The target is a polyketide cyclase/dehydrase/lipid transport protein from Intrasporangiaceae, possibly just one domain of it.

Target sequence: MGAAKHKNQNATFTARTTLDPDRVVELAKAAGASVKNSIPGQPFVQYDGGYPGQLNFSVRNIGGRNVLMTFTTSITEAGGGTTVQTKIDGFKTTQPTWMFIPVGPKSLVGYSHYKRFVAALERELKVADTSAAGQLVERPA

Starting nanobody (numbered sequentially, without an antibody scheme): DVQLQASGGGSVQAGGSLRLSCVASQNIAGIETLGWYRQVPGSQRERVALILLGQEFYAGSVEGRFTISRDNAKNSIYLQMNNLKPEDSAVYYCRAADKYDYWGQGTQVTVSS

The predicted pose of the binder on its target:
């Protein structure tokens, strides 16, 4: 009890950009819309609305009827620039077992799509602002 | 237009429990997204619990201690908070979302050592 359920459950992407917050909102929504598979029924990222400066996303499959993970992109203006942070804030794990005994590591469901979102967001930021810089920390303290 | 009224906050000693309630002005049975957020002055709102398409998600800091639930007959959303810690002190806001986002006005929770 008390230990993290998965090493990456607190993964955090942080970026700085000179773009204004409204433009970053547009780019984050575009990044979310870009995360999908060509095979029908495979997971995708959906924008789930938000609060000003906070965009909610989910990783879903089964045509949007099942949620694998949720994450939030926060956008704040400070110091003449814009800080963008994307954190996982809802997750599930799975673990293979044999006779009720764990036989492999836990998996963080939907994490690959979270990483694709982060990569897409960083690409969108860099295209619009070549000076933008971001970092994904998969195991923050 | 859905209006949300949050209540149930208050002061409690560490280790105590509180149950927050959020009453909607109309039927919530079809609402896809229901949640509880909290905010400490000077910080952004943090989501602590979510019901999305009947699936529950919790922030790591509250997992095992907090439980979100809904009662469609009462048009209500609840947050049962157990084993409260001083770091749980915040204003708590309920959220309901479908095509539009709706937020409650907030209820203060204060946990003293």
């Amino acid at each position: 009890m008390g230990a993290a359920k998965h090493k990456n459950q607190n993964a955090t992407f942080t970026a700085r950009t000179t773009l204004d917050p409204d433009r970053v909102v547009e780019l984050a929504k575009a990044a979310g819309a870009s995360v999908k598979n060509s095979i029908p029924g495979q997971p995708f990222v959906q924008y789930d609305g938000g609060y000003p400066g906070q965009l909610n996303f989910s990783v879903r499959n089964i045509g949007g009827r099942n949620v694998l993970m949720t994450f939030t992109t926060s956008i704040t203006e400070a110091g003449g620039g814009t800080t963008v942070q994307t954190k996982i804030d809802g997750f599930k794990t799975t673990q293979p077992t044999w006779m009720f005994i764990p036989v492999g590591p836990k998996s963080l469901v939907g994490y690959s799509h979270y990483k694709r979102f982060v990569a897409a967001l960083e690409r969108e930021l860099k295209v619009a602002d070549t000076s933008a810089a971001g970092q994904l920390v998969e195991r923050p303290a | 237009d859905v209006q949300l009224q949050a209540s149930g906050g208050g002061s409690v000693q560490a280790g105590g429990s509180l149950r927050l309630s959020c009453v909607a002005s109309q039927n919530i049975a079809g609402i896809e997204t229901l949640g509880w957020y909290r905010q400490v002055p000077g910080s952004q709102r943090e989501r602590v619990a979510l019901i999305l398409l009947g699936q529950e998600f919790y922030a790591g800091s509250v997992e095992g201690r907090f439980t979100i639930s809904r009662d469609n007959a009462k048009n209500s959303i609840y947050l049962q908070m157990n084993n409260l810690k001083p770091e749980d002190s915040a204003v708590y806001y309920c959220r309901a979302a479908d095509k539009y986002d709706y937020w409650g006005q907030g209820t203060q929770v204060t946990v003293s050592s």

All structures and binding outcomes here are computed, not measured.

## Variant 1: F57Y and D101P

The F57Y/D101P variant is predicted to lose much affinity relative to its parent, the best design so far. In the parent, Phe57 of CDR2 packs against target Val67, Gly90, Phe91 and Lys92, while Asp101 of CDR3 hydrogen-bonds to the backbone of target Gly50. The variant has no reliable bound model. A hydroxyl may suit the largely nonpolar patch poorly, or proline may distort CDR3.

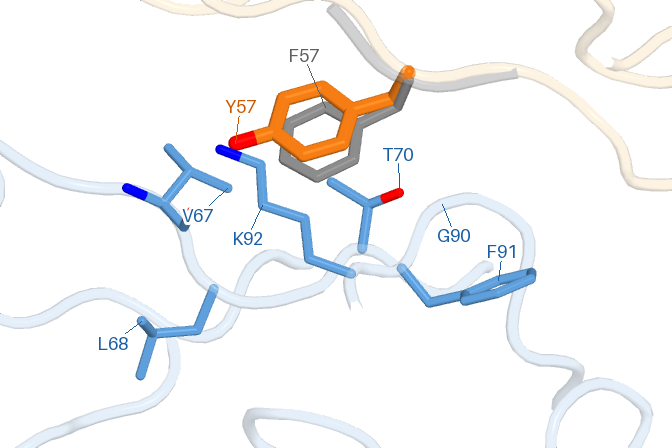
F57Y laid onto the parent's pose near target Val67, Gly90, Phe91 and Lys92, with the old side chain gray, the new one orange and target residues blue. In every panel, a dashed line is a polar contact in that particular model; a bond that most other predictions lack is treated as absent in the text.

## Variant 2: D101G

Predicted status of D101G: affinity improved over the parent. Glycine gives up the hydrogen bond to target Gly50 and makes no lasting contact. Elsewhere, binder Glu46 gains a salt bridge with target Lys87, and binder Ala59 pairs its backbone with target Asp89, although some framework contacts loosen. Removing the aspartate may let the nanobody settle more favorably. D101G is carried forward.

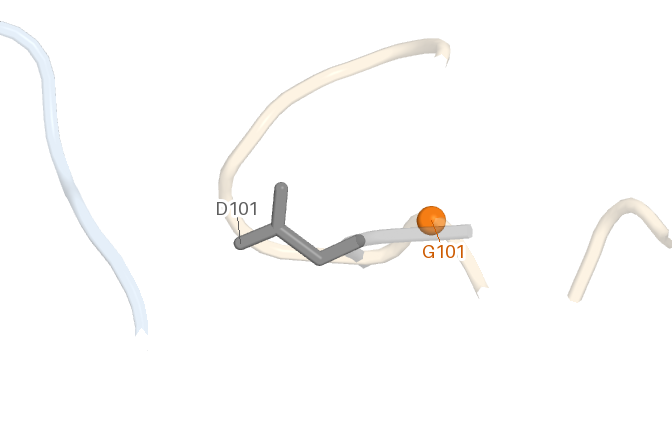
D101G, with the old binder laid onto the new pose and no target residue close enough to draw.

## Variant 3: L52M, Q55W and Y58T

Introduced into this binder, L52M, Q55W and Y58T are a large predicted setback for binding. The parent's Leu52 and Gln55 both rest on target Val67, and Gln55 also hydrogen-bonds to that residue's backbone and to target Asn66. Binder Tyr58 only grazes the surface. Bulky tryptophan may fit poorly in place of the amide, but no dependable pose emerges to show which substitution matters.

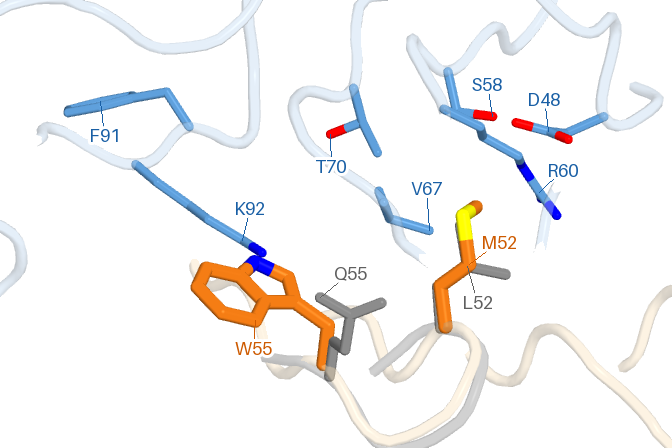
Q55W and L52M near target Asp48, Arg60, Val67 and Lys92.

## Variant 4: L53A

The L53A variant is expected to bind far more weakly than the parent. Binder Leu53 merely brushes target Arg60, Gly64, Arg65 and Val67, yet shortening it leaves no convincing complex. Such light contacts do not explain the loss. Leucine may shield the edge of the interface or help shape CDR2.

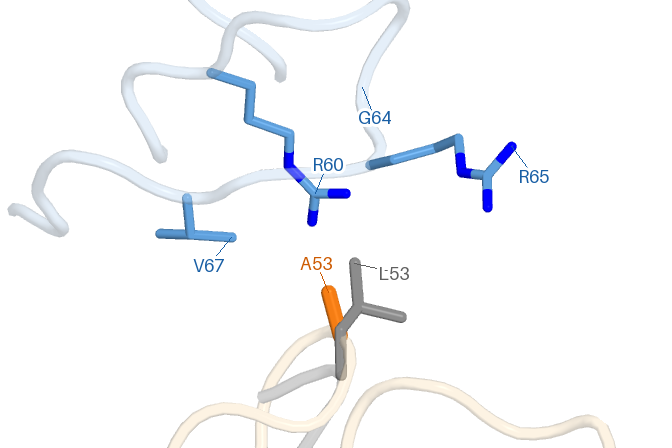
L53A beside target Arg60, Gly64, Arg65 and Val67.

## Variant 5: L53G, Q55D and F57L

Predicted status of L53G/Q55D/F57L: affinity greatly diminished. No reliable pose is found. Glycine removes the side chain just shown to be sensitive, aspartate cannot donate hydrogen bonds as Gln55 can, and leucine replaces the ring lying between target Val67 and Phe91. The loss cannot be assigned to any one substitution.

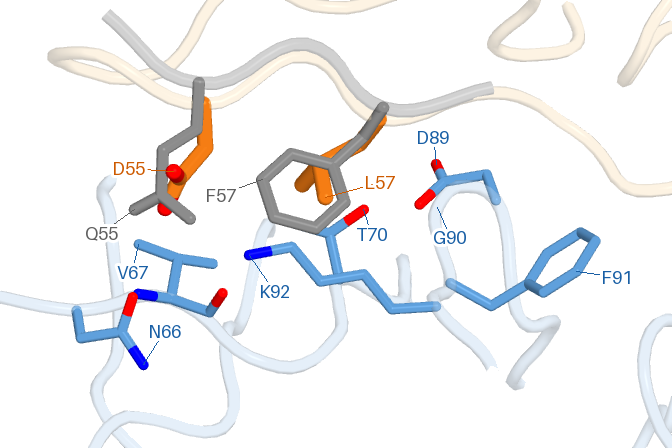
F57L and Q55D laid onto the parent's pose near target Asn66, Val67, Phe91 and Lys92.

## Variant 6: Y58S and Y100S

Together, Y58S and Y100S are a large predicted improvement for binding. Like the tyrosine before it, binder Ser58 only skims target Asp89, Gly90 and Phe91, and CDR3 position 100 has no persistent contact in either form. The gains appear elsewhere: binder Gly60 pairs its backbone with target Ile88, and binder Arg47 packs against target Asn56. Shedding bulk plausibly lets the backbone approach the target strand, though the two effects cannot be separated. Both substitutions join the parent.

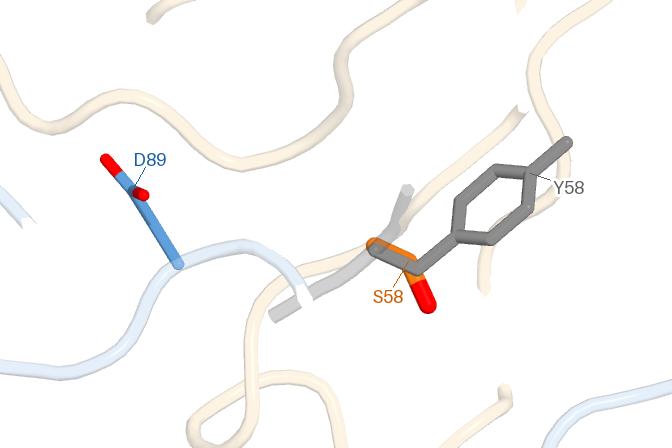
Y58S next to target Asp89.

## Variant 7: Q55N, F57I and S58Y

The Q55N/F57I/S58Y variant is predicted to lose much of the parent's affinity, and it yields no trustworthy pose. Asparagine keeps the amide but may not reach target Asn66 and Val67. Isoleucine changes the shape presented to target Phe91, and tyrosine restores the bulk just removed. Any of these could contribute.

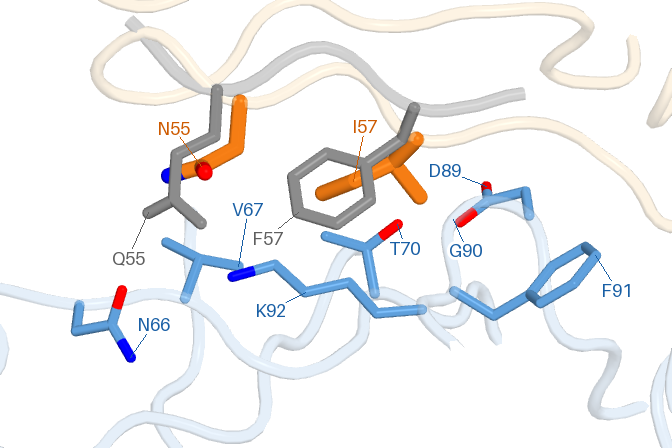
F57I and Q55N laid onto the parent's pose near target Asn66, Val67, Phe91 and Lys92.

## Variant 8: L52V and F57Y

Computed status of L52V/F57Y: affinity far below the parent's. Binder Leu52 and Phe57 both pack against target Val67, and the variant cannot be placed with confidence. Valine may fall short of this patch while tyrosine adds an unwelcome polar group. Tyr57 has now accompanied two large losses, though always with another substitution.

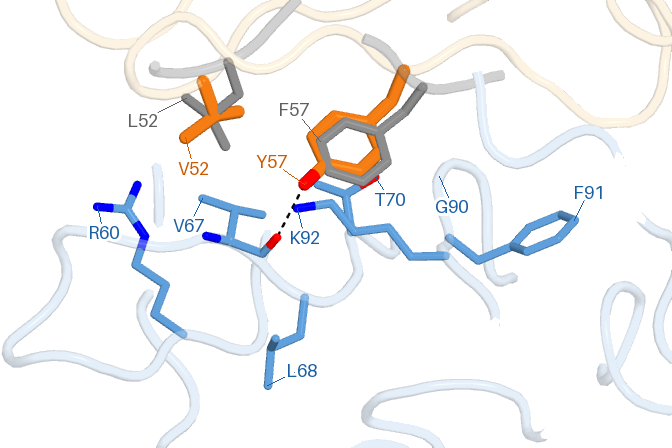
F57Y and L52V around target Val67, Gly90, Phe91 and Lys92.

## Variant 9: L50Y, S58Y and A59G

In this binder, L50Y, S58Y and A59G are a major modelled setback for binding. In CDR2, Tyr50 keeps leucine's packing on target Thr70 and adds a hydrogen bond to it, while Tyr58 touches little. Gly59, however, loses both the packing and the backbone hydrogen bond that alanine makes with target Asp89. The new bond probably cannot compensate for a looser hold on that strand.

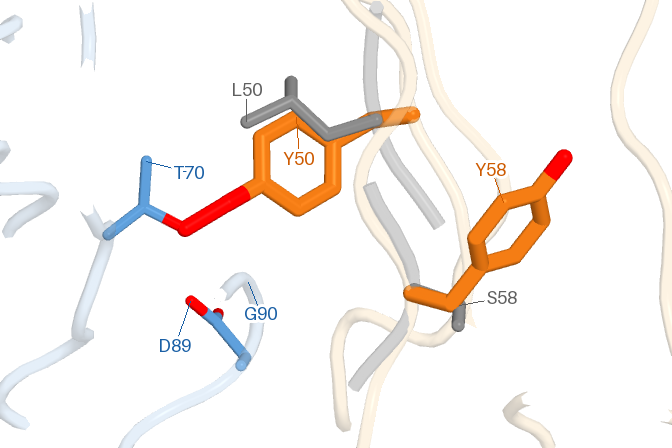
L50Y and S58Y near target Thr70, Asp89 and Gly90.

## Variant 10: L53Q and S58V

The L53Q/S58V variant is predicted to lose affinity for the target. Binder Gln53 trades leucine's packing on target Arg65 for a hydrogen bond to the Gly64 backbone and contact with Val67. Binder Val58 stays peripheral, but nearby Gly60 loses its backbone bond to target Ile88. Branching at position 58 may disturb the strand pairing, though Gln53 could also be responsible.

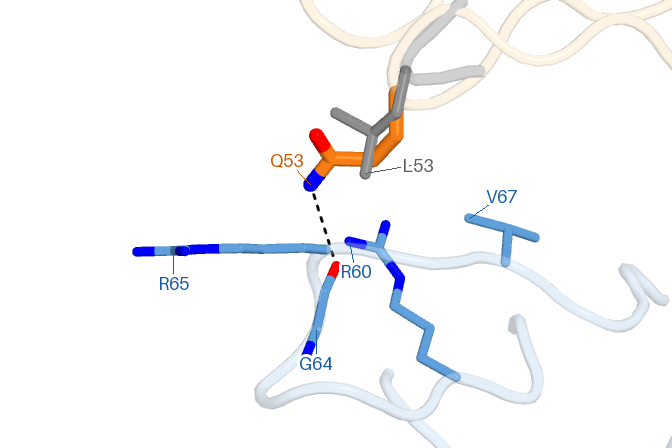
L53Q beside target Arg60, Gly64, Arg65 and Val67.

## Variant 11: F57H

Predicted status of F57H: affinity sharply diminished. Histidine still packs against target Val67 and Gly90 but no longer against Phe91 or Lys92, and binder Gly60 again loses its bond to target Ile88. This lone substitution suggests that a ring is not enough: the site seems to favor a nonpolar side chain that spans the patch.

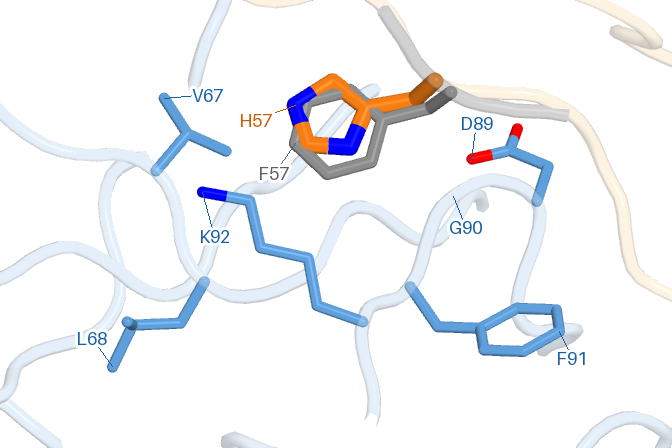
F57H among target Val67, Gly90, Phe91 and Lys92.

## Variant 12: L50K and A59I

Introduced together, L50K and A59I are a large predicted setback for binding. Binder Lys50 only grazes target Thr70, where leucine packs, and Ile59 loses alanine's packing and backbone bond with target Asp89. Binder Ser58 gains a backbone bond to target Phe91, but framework contacts with target Tyr51 and Thr76 fall away. Lysine may be too polar here, and isoleucine too large.

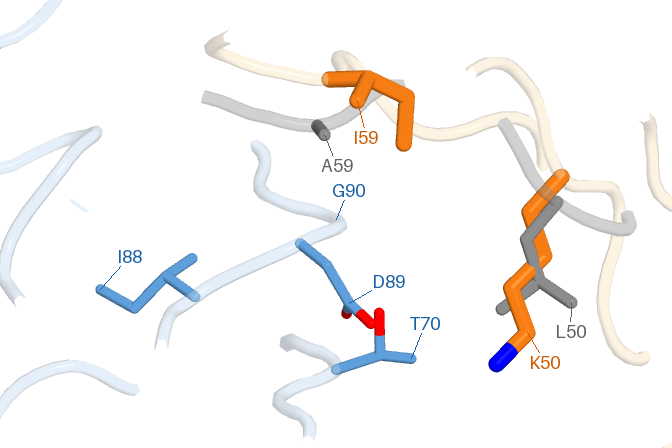
A59I and L50K near target Thr70, Ile88, Asp89 and Gly90.

## Variant 13: T33N, F57L and D98S

The T33N/F57L/D98S variant is predicted to gain affinity for the target. Binder Thr33 in CDR1 and Asp98 in CDR3 make no stable contact, whereas Asn33 hydrogen-bonds to the backbone of target Asp48 and Ser98 pairs its backbone with target Gly50. Losing a negative charge may ease the approach to Asp48.

Binder Leu57 preserves phenylalanine's packing partners and adds target Met69, so position 57 need not be aromatic. The loss in variant 5 may therefore have come from the accompanying changes. No single substitution can be credited here, and all three are carried forward.

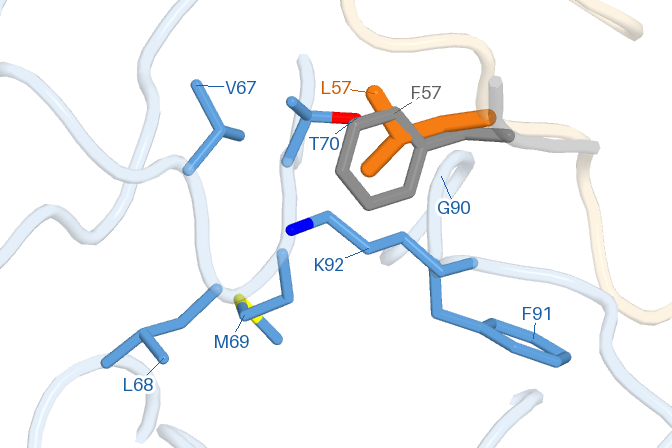
F57L among target Val67, Met69, Gly90, Phe91 and Lys92.

## Variant 14: S58G, A97G and G101E

Expected status of S58G/A97G/G101E: affinity diminished versus the parent. Binder Gly58 keeps the backbone bond that Ser58 now makes with target Phe91. In CDR3, Gly97 and Glu101 lose their predecessors' faint contacts around target Asp48 to Pro52, and binder Asn33 and Leu52 release Asp48. An acid at 101 may be unfavorable, consistent with D101G, but added flexibility could also contribute.

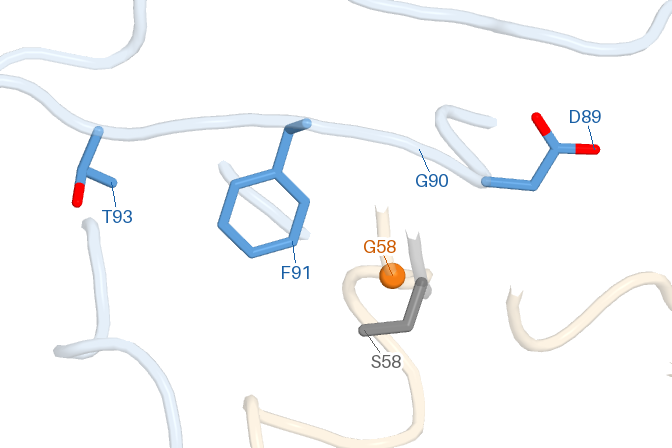
S58G near target Asp89, Gly90, Phe91 and Thr93.

## Variant 15: Q55Y

Introduced into this binder, Q55Y is a predicted setback for binding. The parent's Gln55 hydrogen-bonds to target Lys92 and to the backbones of target Arg65 and Val67. Tyrosine keeps the Arg65 bond and engages target Asn66 but loses the Val67 and Lys92 bonds, and binder Leu57 slips off Val67. Glutamine's flexible amide, both donor and acceptor, seems better suited to bridging these groups.

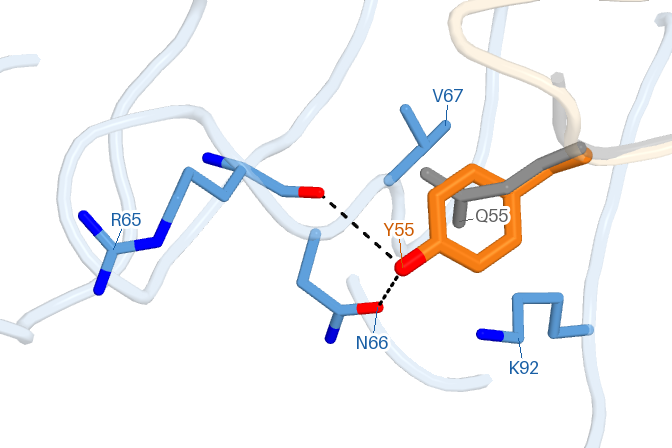
Q55Y beside target Arg65, Asn66, Val67 and Lys92.

## Variant 16: L57I and S100T

The L57I/S100T variant is predicted to lose much affinity. Binder Ile57 retains target Val67 and Gly90 but gives up Met69, Phe91 and Lys92, much as histidine covered only part of the patch. Binder Thr100 loses serine's light touch on target Tyr51 and Pro52. Isoleucine's branch near the backbone probably limits its reach, although threonine may share the blame.

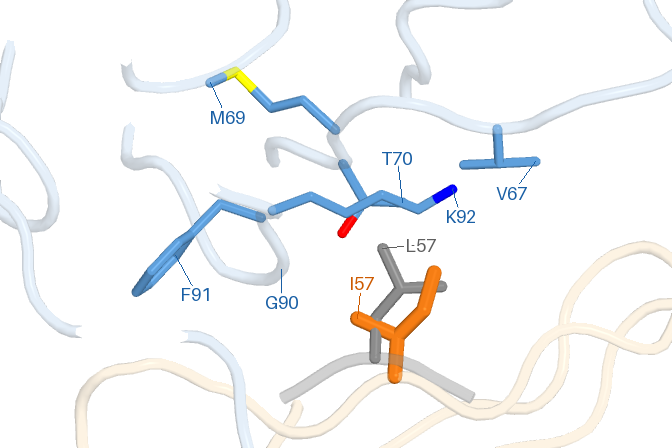
L57I among target Val67, Met69, Gly90, Phe91 and Lys92.

## Variant 17: L53V, E56D and S58D

Predicted status of L53V/E56D/S58D: affinity greatly diminished. In the parent, Leu53 packs against target Arg60, Glu56 brushes target Lys92, and Ser58 pairs with the backbone of target Phe91. The variant has no credible bound model. Valine may be too short, and Asp58 may be repelled by target Asp89, but neither idea is tested alone.

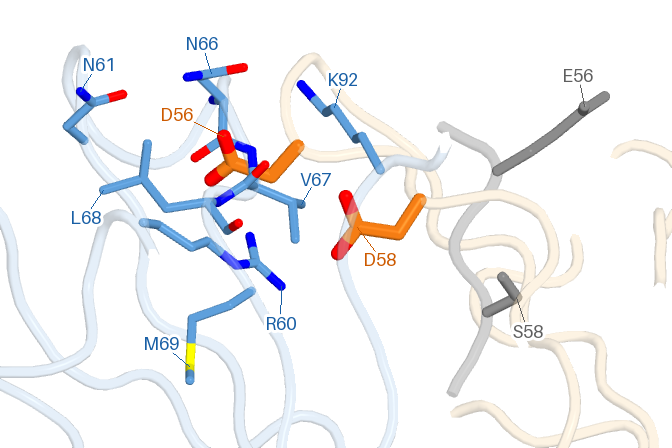
S58D and E56D laid onto the parent's pose, with target Arg60, Asn66, Val67 and Lys92 among the residues drawn.

## What the predictions favor

The best design is variant 13, which carries T33N, F57L, Y58S, D98S, Y100S and D101G. It has a confidently modelled interface and is predicted to bind far better than the starting nanobody.

Its sequence: DVQLQASGGGSVQAGGSLRLSCVASQNIAGIENLGWYRQVPGSQRERVALILLGQELSAGSVEGRFTISRDNAKNSIYLQMNNLKPEDSAVYYCRAASKSGYWGQGTQVTVSS

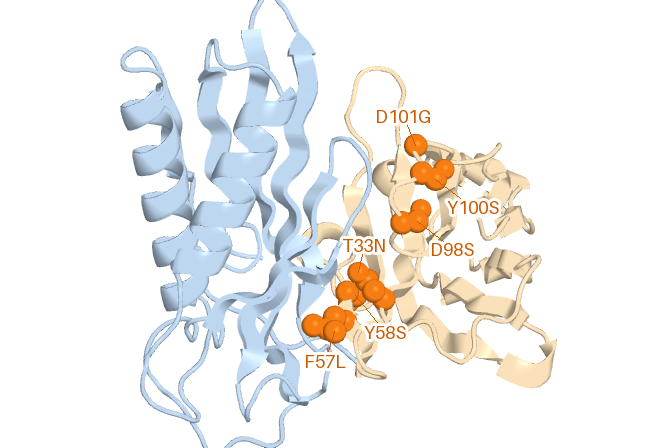
The final complex, with the target pale blue, the binder pale orange and side chains that differ from the start as orange spheres.

The predictions favor a nonpolar CDR2 face against the target's strands. Binder Leu57 spans target Val67, Met69 and Gly90 to Lys92, and phenylalanine also serves there. Leucines at binder positions 50, 52 and 53 cover target Thr70, Val67 and Arg60, respectively. Among them, Gln55 supplies an amide long enough to link the target's Arg65 and Val67 backbones with Lys92.

Small residues are favored where backbones meet: binder Ser58 and Ala59 pair with target Phe91 and Asp89, and binder Ser98 with target Gly50. Nearby, the amide of binder Asn33 bonds to the backbone of target Asp48, and the small, uncharged Ser100 and Gly101 complete CDR3.

The framework contributes too, although it was never varied. Binder Glu46 and Arg47 form salt bridges with target Lys87 and Asp89, while binder Tyr37 and Trp103 join Arg95 of CDR3 around target Tyr51.

The clearest changes to avoid, each tested alone, are alanine at binder position 53, tyrosine at 55, histidine at 57 and aspartate at 101. Combined substitutions also argue, less firmly, against tyrosine or isoleucine at 57, bulk or branching at 58, and replacing Leu50, Leu52 or Ala59.